Q: A tryptophan, next to last in its chain, borders the binding site on the mutator protein MutT from Hyphomicrobiales. What does a nanobody meet there?

The target is: MRPIVGAMAIVFRREEILMIRRAKDPEAGLWSLPAGKIELGETMQAAAVRELAEETAVVAVAQRVLAPVEAMERDEAGRIKYHIVITPVLCVWTSGEPFAGDDAAEARWVKLADVNQLNLVSSFNLARLIALAAAPEGGCANKPLPWG

The starting nanobody is: EVQLVESGGGLVQAGDSLRLSCTASGRTLSTDSVAWFRQAPGKEREFVSVIYWSSGRTDYADSVRGRFSISADSAKNTVYLQMNSLKPEDTAVYYCAVGRIAARWLAEYPQMYDHWGQGTQVTVSS

Structure prediction before any mutation:
Amino acid sequence: MRPIVGAMAIVFRREEILMIRRAKDPEAGLWSLPAGKIELGETMQAAAVRELAEETAVVAVAQRVLAPVEAMERDEAGRIKYHIVITPVLCVWTSGEPFAGDDAAEARWVKLADVNQLNLVSSFNLARLIALAAAPEGGCANKPLPWG
Amino acid sequence: EVQLVESGGGLVQAGDSLRLSCTASGRTLSTDSVAWFRQAPGKEREFVSVIYWSSGRTDYADSVRGRFSISADSAKNTVYLQMNSLKPEDTAVYYCAVGRIAARWLAEYPQMYDHWGQGTQVTVSS
């Protein structure tokens, strides 16, 4: 068993962040950021940009890798059931308007002030991650997130 | 607590069809994801397909998309894998697995699944 590794795209435009709302299970009706696995031979930055385009049709360039977040679960015997590491990648929008791809019901620019009103996926403390990425420092890669 | 029993495997020729069944016992499935994985000799288990029990949503590995179809019969607590246009490359032991998968892209990872059947052999000759 090895850690599962993924990348997540964080794309700002003015005072808005690009978000997706899932149409179908497992996250039906919940808001999240574009994310998926890092393929063999693919950098974290490339994976984030690829998942972004696949899920939303938005094109962006990777600006900076942010501090990774982890999700770990143990079984009743204390053995690791799974270990997921997702690397957020701050991206700069270049072209394309959000269009829901894959299984998304909706992809759109969400005002940062409105994010806390959305039903967000529960994983990775997403609201806090977004707040850190939006701060003037643009997220600090050398500072661990509070959960992990 | 849930037990899974696969059936329907066998020896067939390229181009044939088979239907695999996976029957769950011990509890009724509800918010579960039920997946098929396969393992050829000397290789790691490979994701084939998943169905989300409550919604009926399905997903497939690229290598089988368009040829395989996953479905469920909630009255029988059973999941089926209809395999059409079989190729020698489909030869493997097929396992069904149950878990509650948090995100779609995680469904292909075996460690996300809690319970596994013992497998059924599918052999496709050329």

A: Besides that Trp147, the target offers hydrophobic strand residues, including Ile4, Tyr82, Ile84 and Ile86, and a charged loop from Lys24 to Glu27. The nanobody's CDR3 initially covers the strands while CDR2 meets the loop. Numbering is sequential along each chain, not an antibody scheme. All structures and binding effects here are computed predictions, not experimental results. Each mutant is built on and compared with the best design so far, called the template.

Q: What happens when the binder's Arg57 goes to Val and Ala103 to Asn?

A: The calculation favors this mutant, which becomes the template. In CDR2, Arg57 had a salt bridge to the target's Asp103 and a hydrogen bond to the backbone of its Asp25; Val gives these up but still lies against the target's Lys24. In CDR3, Asn103 extends alanine's light contact with the target's Pro26 and Glu27 to Ser122, Ser123 and Trp147. The pose shifts, and the binder's framework Glu44 gains a hydrogen bond to the target's Met1 backbone. Neither change can be credited alone.

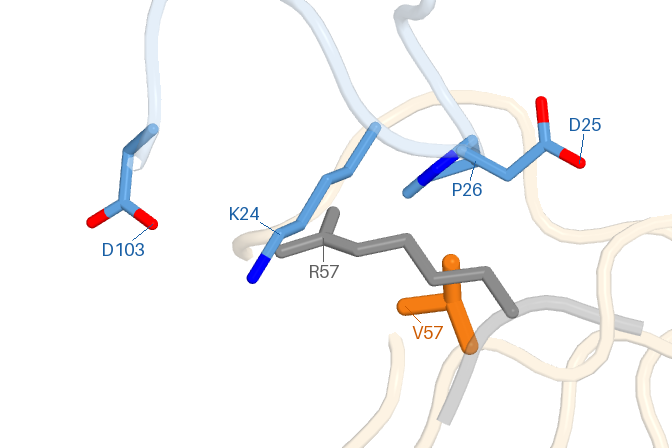
Arg57 to Val near the target's Lys24, Asp25, Pro26 and Asp103, with the old side chain gray, the new one orange and target residues blue. Throughout, dashed lines are the polar contacts of just the one model drawn; the text goes by what most predictions agree on, which may be fewer bonds.

Q: And Ala102 to Pro with Asn103 to Gly, both in CDR3?

A: That is predicted to be strongly deleterious. Both positions still graze the target's Pro26 and Glu27 but lose Ser122, and Gly also loses Ser123 and Trp147. The binder shifts and its Glu44 bond disappears. Proline restricts a backbone and glycine loosens it, so the loop may change shape.

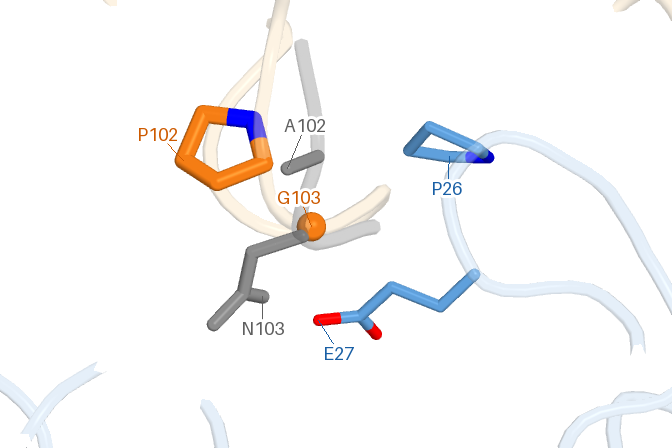
Ala102 to Pro and Asn103 to Gly beside the target's Pro26 and Glu27.

Q: How about Asn103 to Leu with Tyr109 to Arg?

A: The pair is heavily disfavored, and the model cannot place the binder reliably. In the template, CDR3's Tyr109 rests on the target's Met1, Ile4, Tyr82 and Ile84 and hydrogen bonds to the His83 backbone. Arg would bring a charge to that largely hydrophobic patch, while Leu removes a polar group near the target's Glu27.

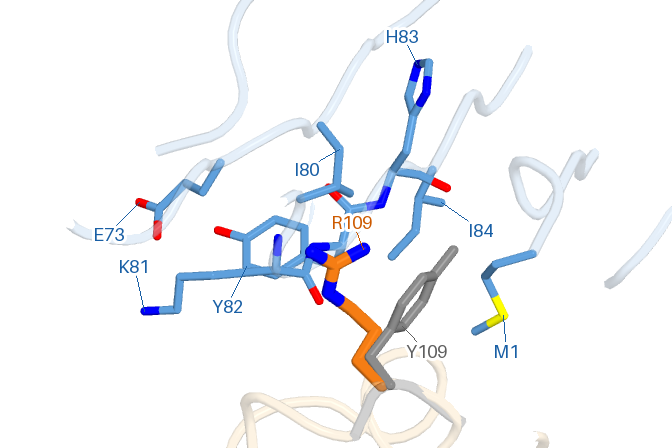
Tyr109 to Arg among the target's Met1, Lys81, Tyr82, His83 and Ile84.

Q: What do Tyr52 to Lys and Trp105 to Gln do?

A: They are predicted to be very deleterious, leaving the pose uncertain. CDR2's Tyr52 normally covers the target's Asp25 and Pro26. CDR3's Trp105 fills a pocket lined by the target's Ile4, Gly6, Ala35, Gly36, Ile84, Ile86 and Phe124. The smaller, polar Gln would probably fill it poorly, though the loss of Tyr52 may matter too.

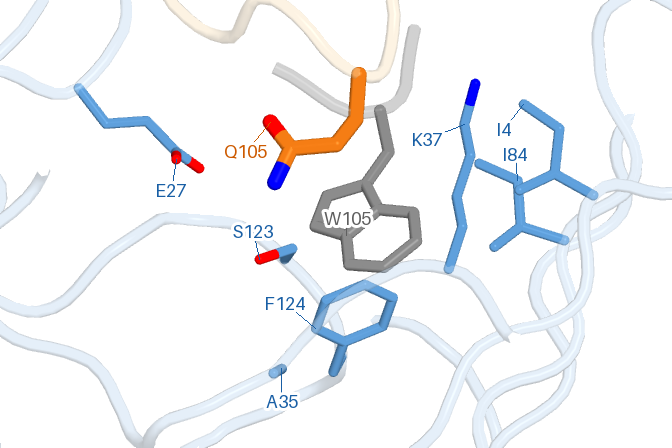
Trp105 to Gln with the target's Ile4, Ala35, Ile84 and Phe124.

Q: Suppose Tyr52 goes to Arg and Arg104 to Lys?

A: The calculation strongly disfavors this and finds no dependable pose. The template's Arg104, in CDR3, lies against the target's Arg22 despite their like charges, touches Pro26, forms a salt bridge with Glu27 and hydrogen bonds to the Ala35 backbone. Lys keeps the charge but lacks the flat guanidinium group that can stack and donate several hydrogen bonds.

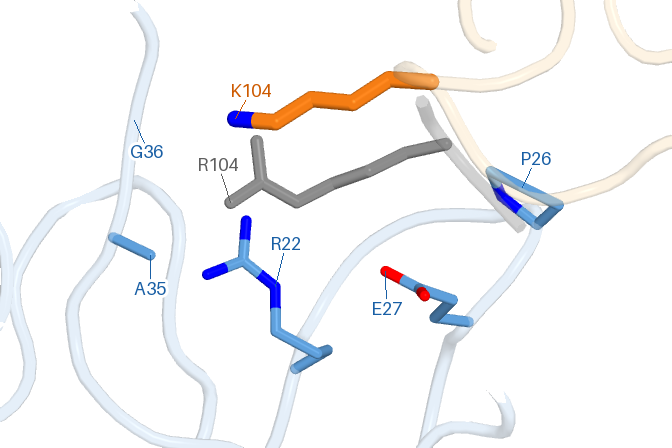
Arg104 to Lys near the target's Arg22, Pro26, Glu27 and Ala35.

Q: And the same Arg104 to Lys with Tyr52 to Asp?

A: This mutant is also sharply disfavored, with no settled placement. Asp would replace a ring with a negative charge beside the target's Asp25. Repulsion is possible, but the positive replacements fare badly too, so the missing ring is a more consistent suspect, as is the shared Lys104.

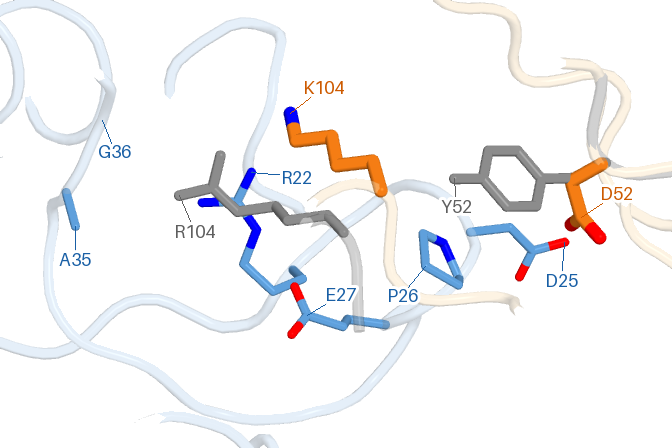
Arg104 to Lys and Tyr52 to Asp with the target's Arg22, Asp25, Pro26 and Glu27.

Q: What about Tyr52 to Leu with Arg104 to Asn?

A: A large deleterious effect is predicted, and the pose is again unresolved. Leu is hydrophobic but offers the target's Pro26 no flat face, and Asn probably cannot span from the target's Glu27 to Ala35. Removing the like charge near Arg22 does not save this pair.

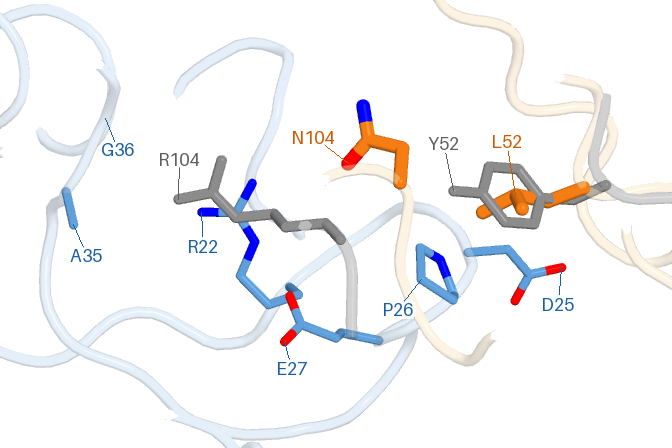
Arg104 to Asn and Tyr52 to Leu with the target's Arg22, Asp25, Pro26 and Ala35.

Q: How does Ala102 to Tyr with Tyr109 to Phe fare?

A: It is predicted to be beneficial, and both changes join the template. Phe109 loses the hydrogen bond to the target's His83 backbone but retains Met1, Ile4, Tyr82 and Ile84, and now also nestles against Lys81 and His83. Tyr102 adds a glancing contact with the target's Tyr82. The ring at 109 seems to matter more than its hydroxyl, although the benefit could come from either change.

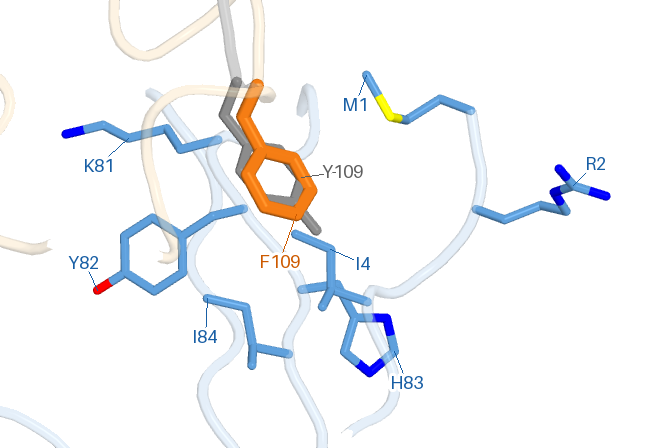
Tyr109 to Phe amid the target's Met1, Ile4, Lys81, Tyr82, His83 and Ile84.

Q: What follows from Phe109 to Ile and Gln111 to Lys?

A: The calculation disfavors them by a wide margin and yields no trustworthy pose. Branched Ile may not cover the strands as a ring does. CDR3's Gln111 sits against the target's Ile80 and Lys81, so Lys there would bring positive charges together.

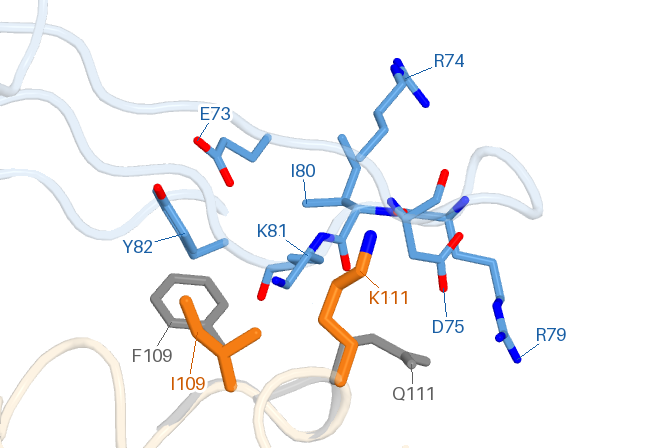
Phe109 to Ile and Gln111 to Lys near the target's Arg79, Ile80, Lys81 and Tyr82.

Q: And Asn103 to Asp with Gln111 to Gly?

A: Strongly deleterious is the prediction, with the binder's position in doubt. Asn103 now leans on the target's Glu27, which could repel the similarly shaped but negative Asp. Gly111 has no side chain to lay against the target's Ile80 and Lys81.

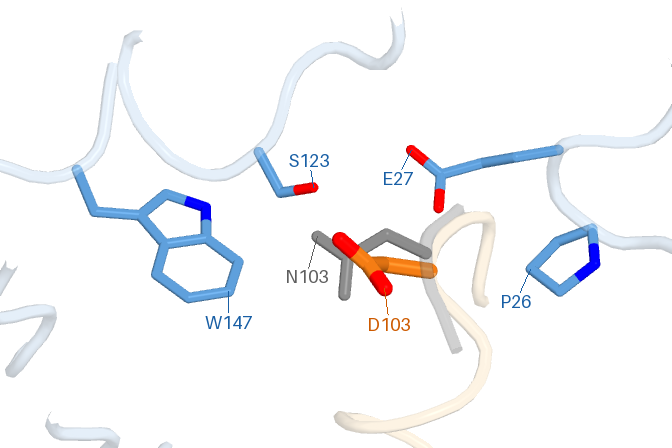
Asn103 to Asp near the target's Pro26, Glu27, Ser123 and Trp147.

Q: What if Ser55 goes to His and Asn103 to Gly?

A: That mutant is heavily disfavored and has no reliable placement. CDR2's Ser55 hydrogen bonds to the target's Asp25, a geometry the bulkier His may not reproduce. Gly103 removes the side chain that meets the target's Glu27.

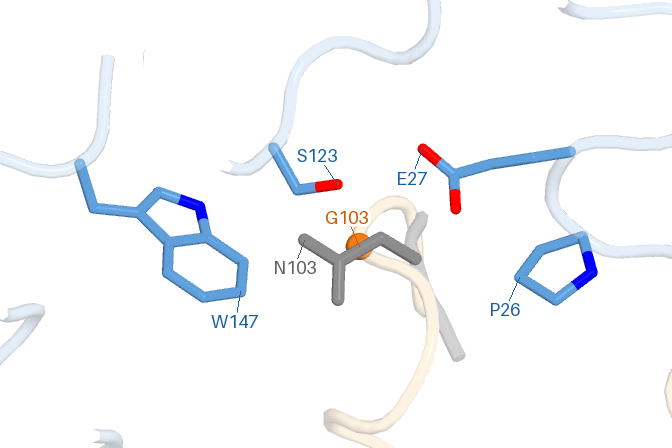
Asn103 to Gly with the target's Pro26, Glu27, Ser123 and Trp147.

Q: How about Trp105 to Gln with Phe109 to Val?

A: The predicted effect is severely deleterious, and no clear pose emerges. Trp105, whose pocket now includes the target's Trp147, shares the target's Ile4 and Ile84 with Phe109. Shrinking both rings probably strips out much of the interface's hydrophobic core.

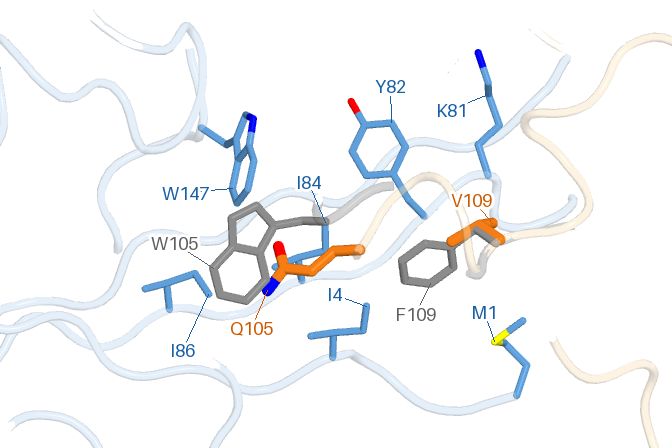
Trp105 to Gln and Phe109 to Val with the target's Ile4, Tyr82, Ile84, Ile86 and Trp147.

Q: And Leu106 to Arg with Met112 to Arg?

A: These are strongly disfavored by the calculation, which cannot settle on a pose. Both original CDR3 side chains rest on the target's Tyr82, and Met112 also meets Lys81. Arginines would replace that nonpolar cover with positive charge near a lysine, probably a poor match.

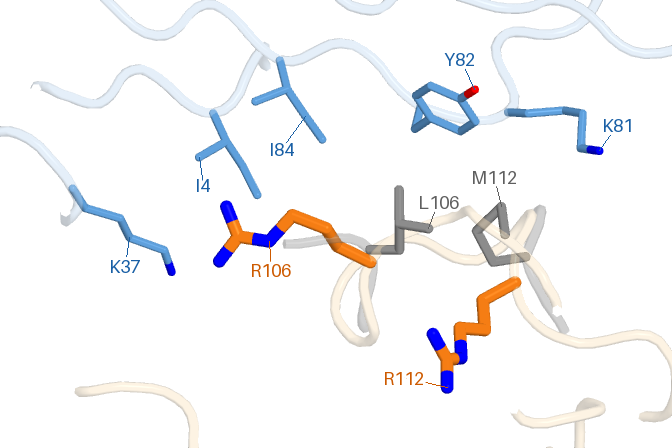
Leu106 to Arg and Met112 to Arg near the target's Lys37, Lys81, Tyr82 and Ile84.

Q: What comes of Tyr102 to Phe with Arg104 to Leu?

A: The pair is predicted to be highly deleterious. In a shifted pose, Phe102 gains close contact with the target's Tyr82, Ile84, Ser123 and Phe124. Leu104, however, only brushes the target's Asp103, losing arginine's hold on Arg22, Pro26 and the Ala35 backbone. The binder's Trp105 also leaves Ala35, and its Glu44 leaves Met1. The new packing apparently cannot offset these losses.

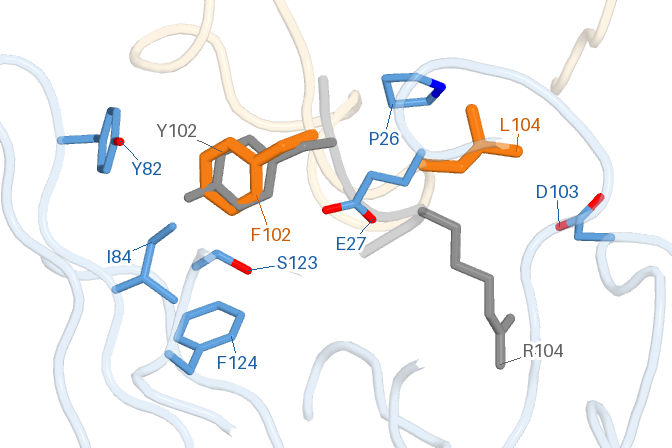
Tyr102 to Phe and Arg104 to Leu with the target's Pro26, Tyr82, Ile84, Asp103 and Phe124.

Q: What about Ile101 to Met and Glu108 to Pro, in CDR3?

A: The calculation disfavors this mutant greatly. Glu108 lay against the target's Ile4 and formed a salt bridge with Lys37; Pro makes no lasting contact. The binder adopts a different pose, with position 101 moving from the edge of the target's Pro26 to Pro136. Losing the charge pair or kinking the loop could be responsible.

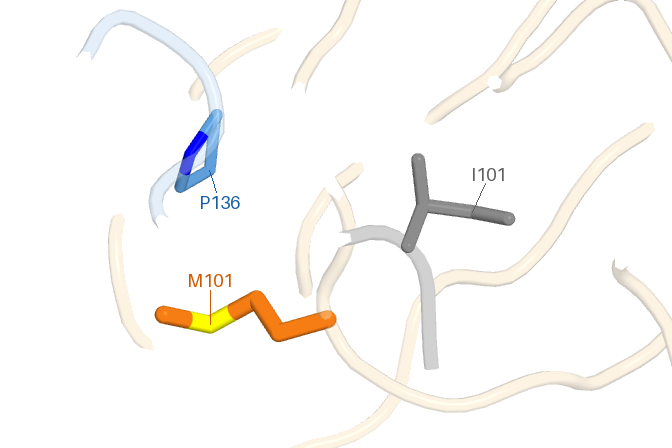
Ile101 to Met beside the target's Pro136.

Q: And Tyr102 to Arg with Asn103 to Ala?

A: This is predicted to be deleterious, though less severely. Arg102 trades tyrosine's light contacts for the target's Trp147, and Ala103 only skims the target's Pro26 and Glu27. As the pose shifts, the binder's Glu44 bond is lost, and its Arg104 leaves the target's Arg22 for a salt bridge with Asp103, near the positive Lys24. That rearrangement may be the cost.

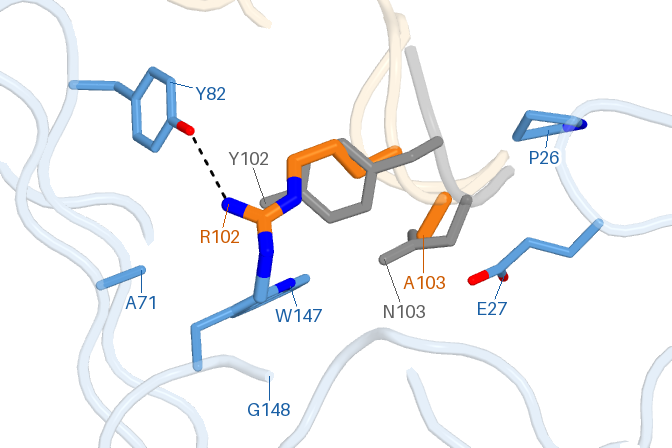
Tyr102 to Arg and Asn103 to Ala with the target's Pro26, Glu27, Tyr82 and Trp147.

Q: How do Ser55 to Tyr and Pro110 to Val fare?

A: They are strongly disfavored. The binder docks differently, with Tyr55 against the target's Pro136 where Ser had bonded to Asp25. CDR3's Pro110 touched the target's Met1, whereas Val finds no consistent partner. Extra bulk at 55 or a looser backbone at 110 may undo the template's fit.

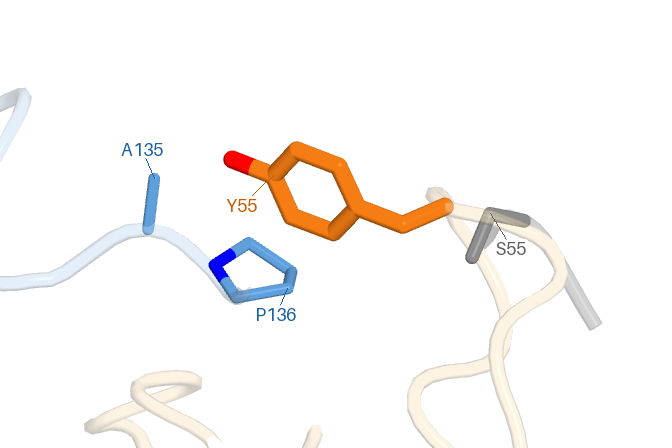
Ser55 to Tyr beside the target's Ala135 and Pro136.

Q: What happens with Tyr102 to Phe and Glu108 to Lys?

A: The calculation marks this as very deleterious and leaves the pose undetermined. Lys108 would turn the salt bridge with the target's Lys37 into a meeting of like charges. Phe102 loses only a hydroxyl from a lightly engaged ring, so the charge reversal is the likelier cause, though it is not tested alone.

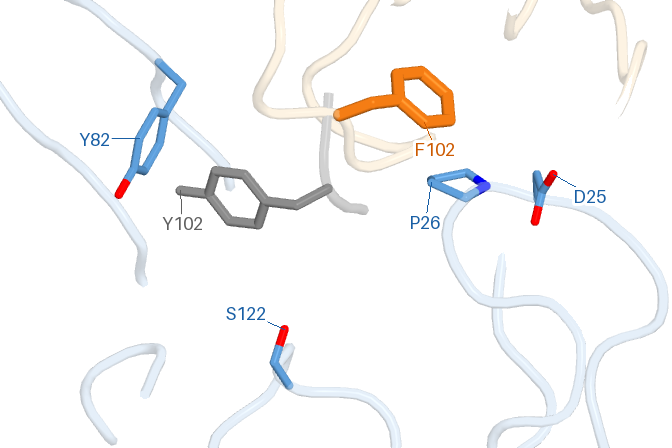
Tyr102 to Phe near the target's Asp25, Pro26, Tyr82 and Ser122.

Q: Which design comes out best overall?

A: The template carrying Arg57 to Val, Ala102 to Tyr, Ala103 to Asn and Tyr109 to Phe. The calculation favors it strongly over the start and models its interface with confidence.

Its sequence is: EVQLVESGGGLVQAGDSLRLSCTASGRTLSTDSVAWFRQAPGKEREFVSVIYWSSGVTDYADSVRGRFSISADSAKNTVYLQMNSLKPEDTAVYYCAVGRIYNRWLAEFPQMYDHWGQGTQVTVSS

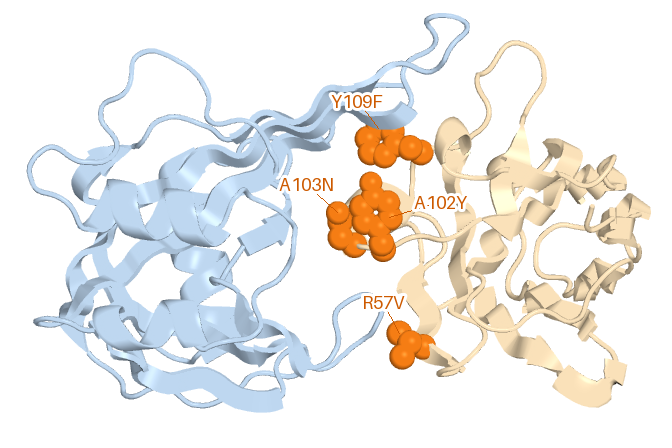
The whole final complex, with the target pale blue, the binder pale orange and side chains that differ from the start as orange spheres.

Q: So what does this target want from a binder?

A: Changes always come in pairs here, so each preference is an inference. The predictions favor an aromatic CDR3 core: Trp105 in the pocket around the target's Ile4, Ile84, Ile86 and Phe124, and a ring at 109 across Met1, Ile4 and Tyr82. Nonpolar Leu106 and Met112 cover the target's Tyr82, with Pro110 and neutral Gln111 alongside.

Around that core, they favor Arg104 reaching the target's Ala35 backbone, acidic Glu108 opposite Lys37, and neutral, polar Asn103 against Glu27. Tyr suits the lightly engaged position 102. CDR2 does best with Tyr52 over the target's Pro26 and a small hydrogen bonder, Ser55, at Asp25, while position 57 can manage without a salt bridge.

The predictions argue against losing the rings at 52, 105 or 109, replacing Arg104 even with Lys, adding bulk at 55, putting Gly or Asp at 103, and placing positive charge against the target's Lys37 or Lys81.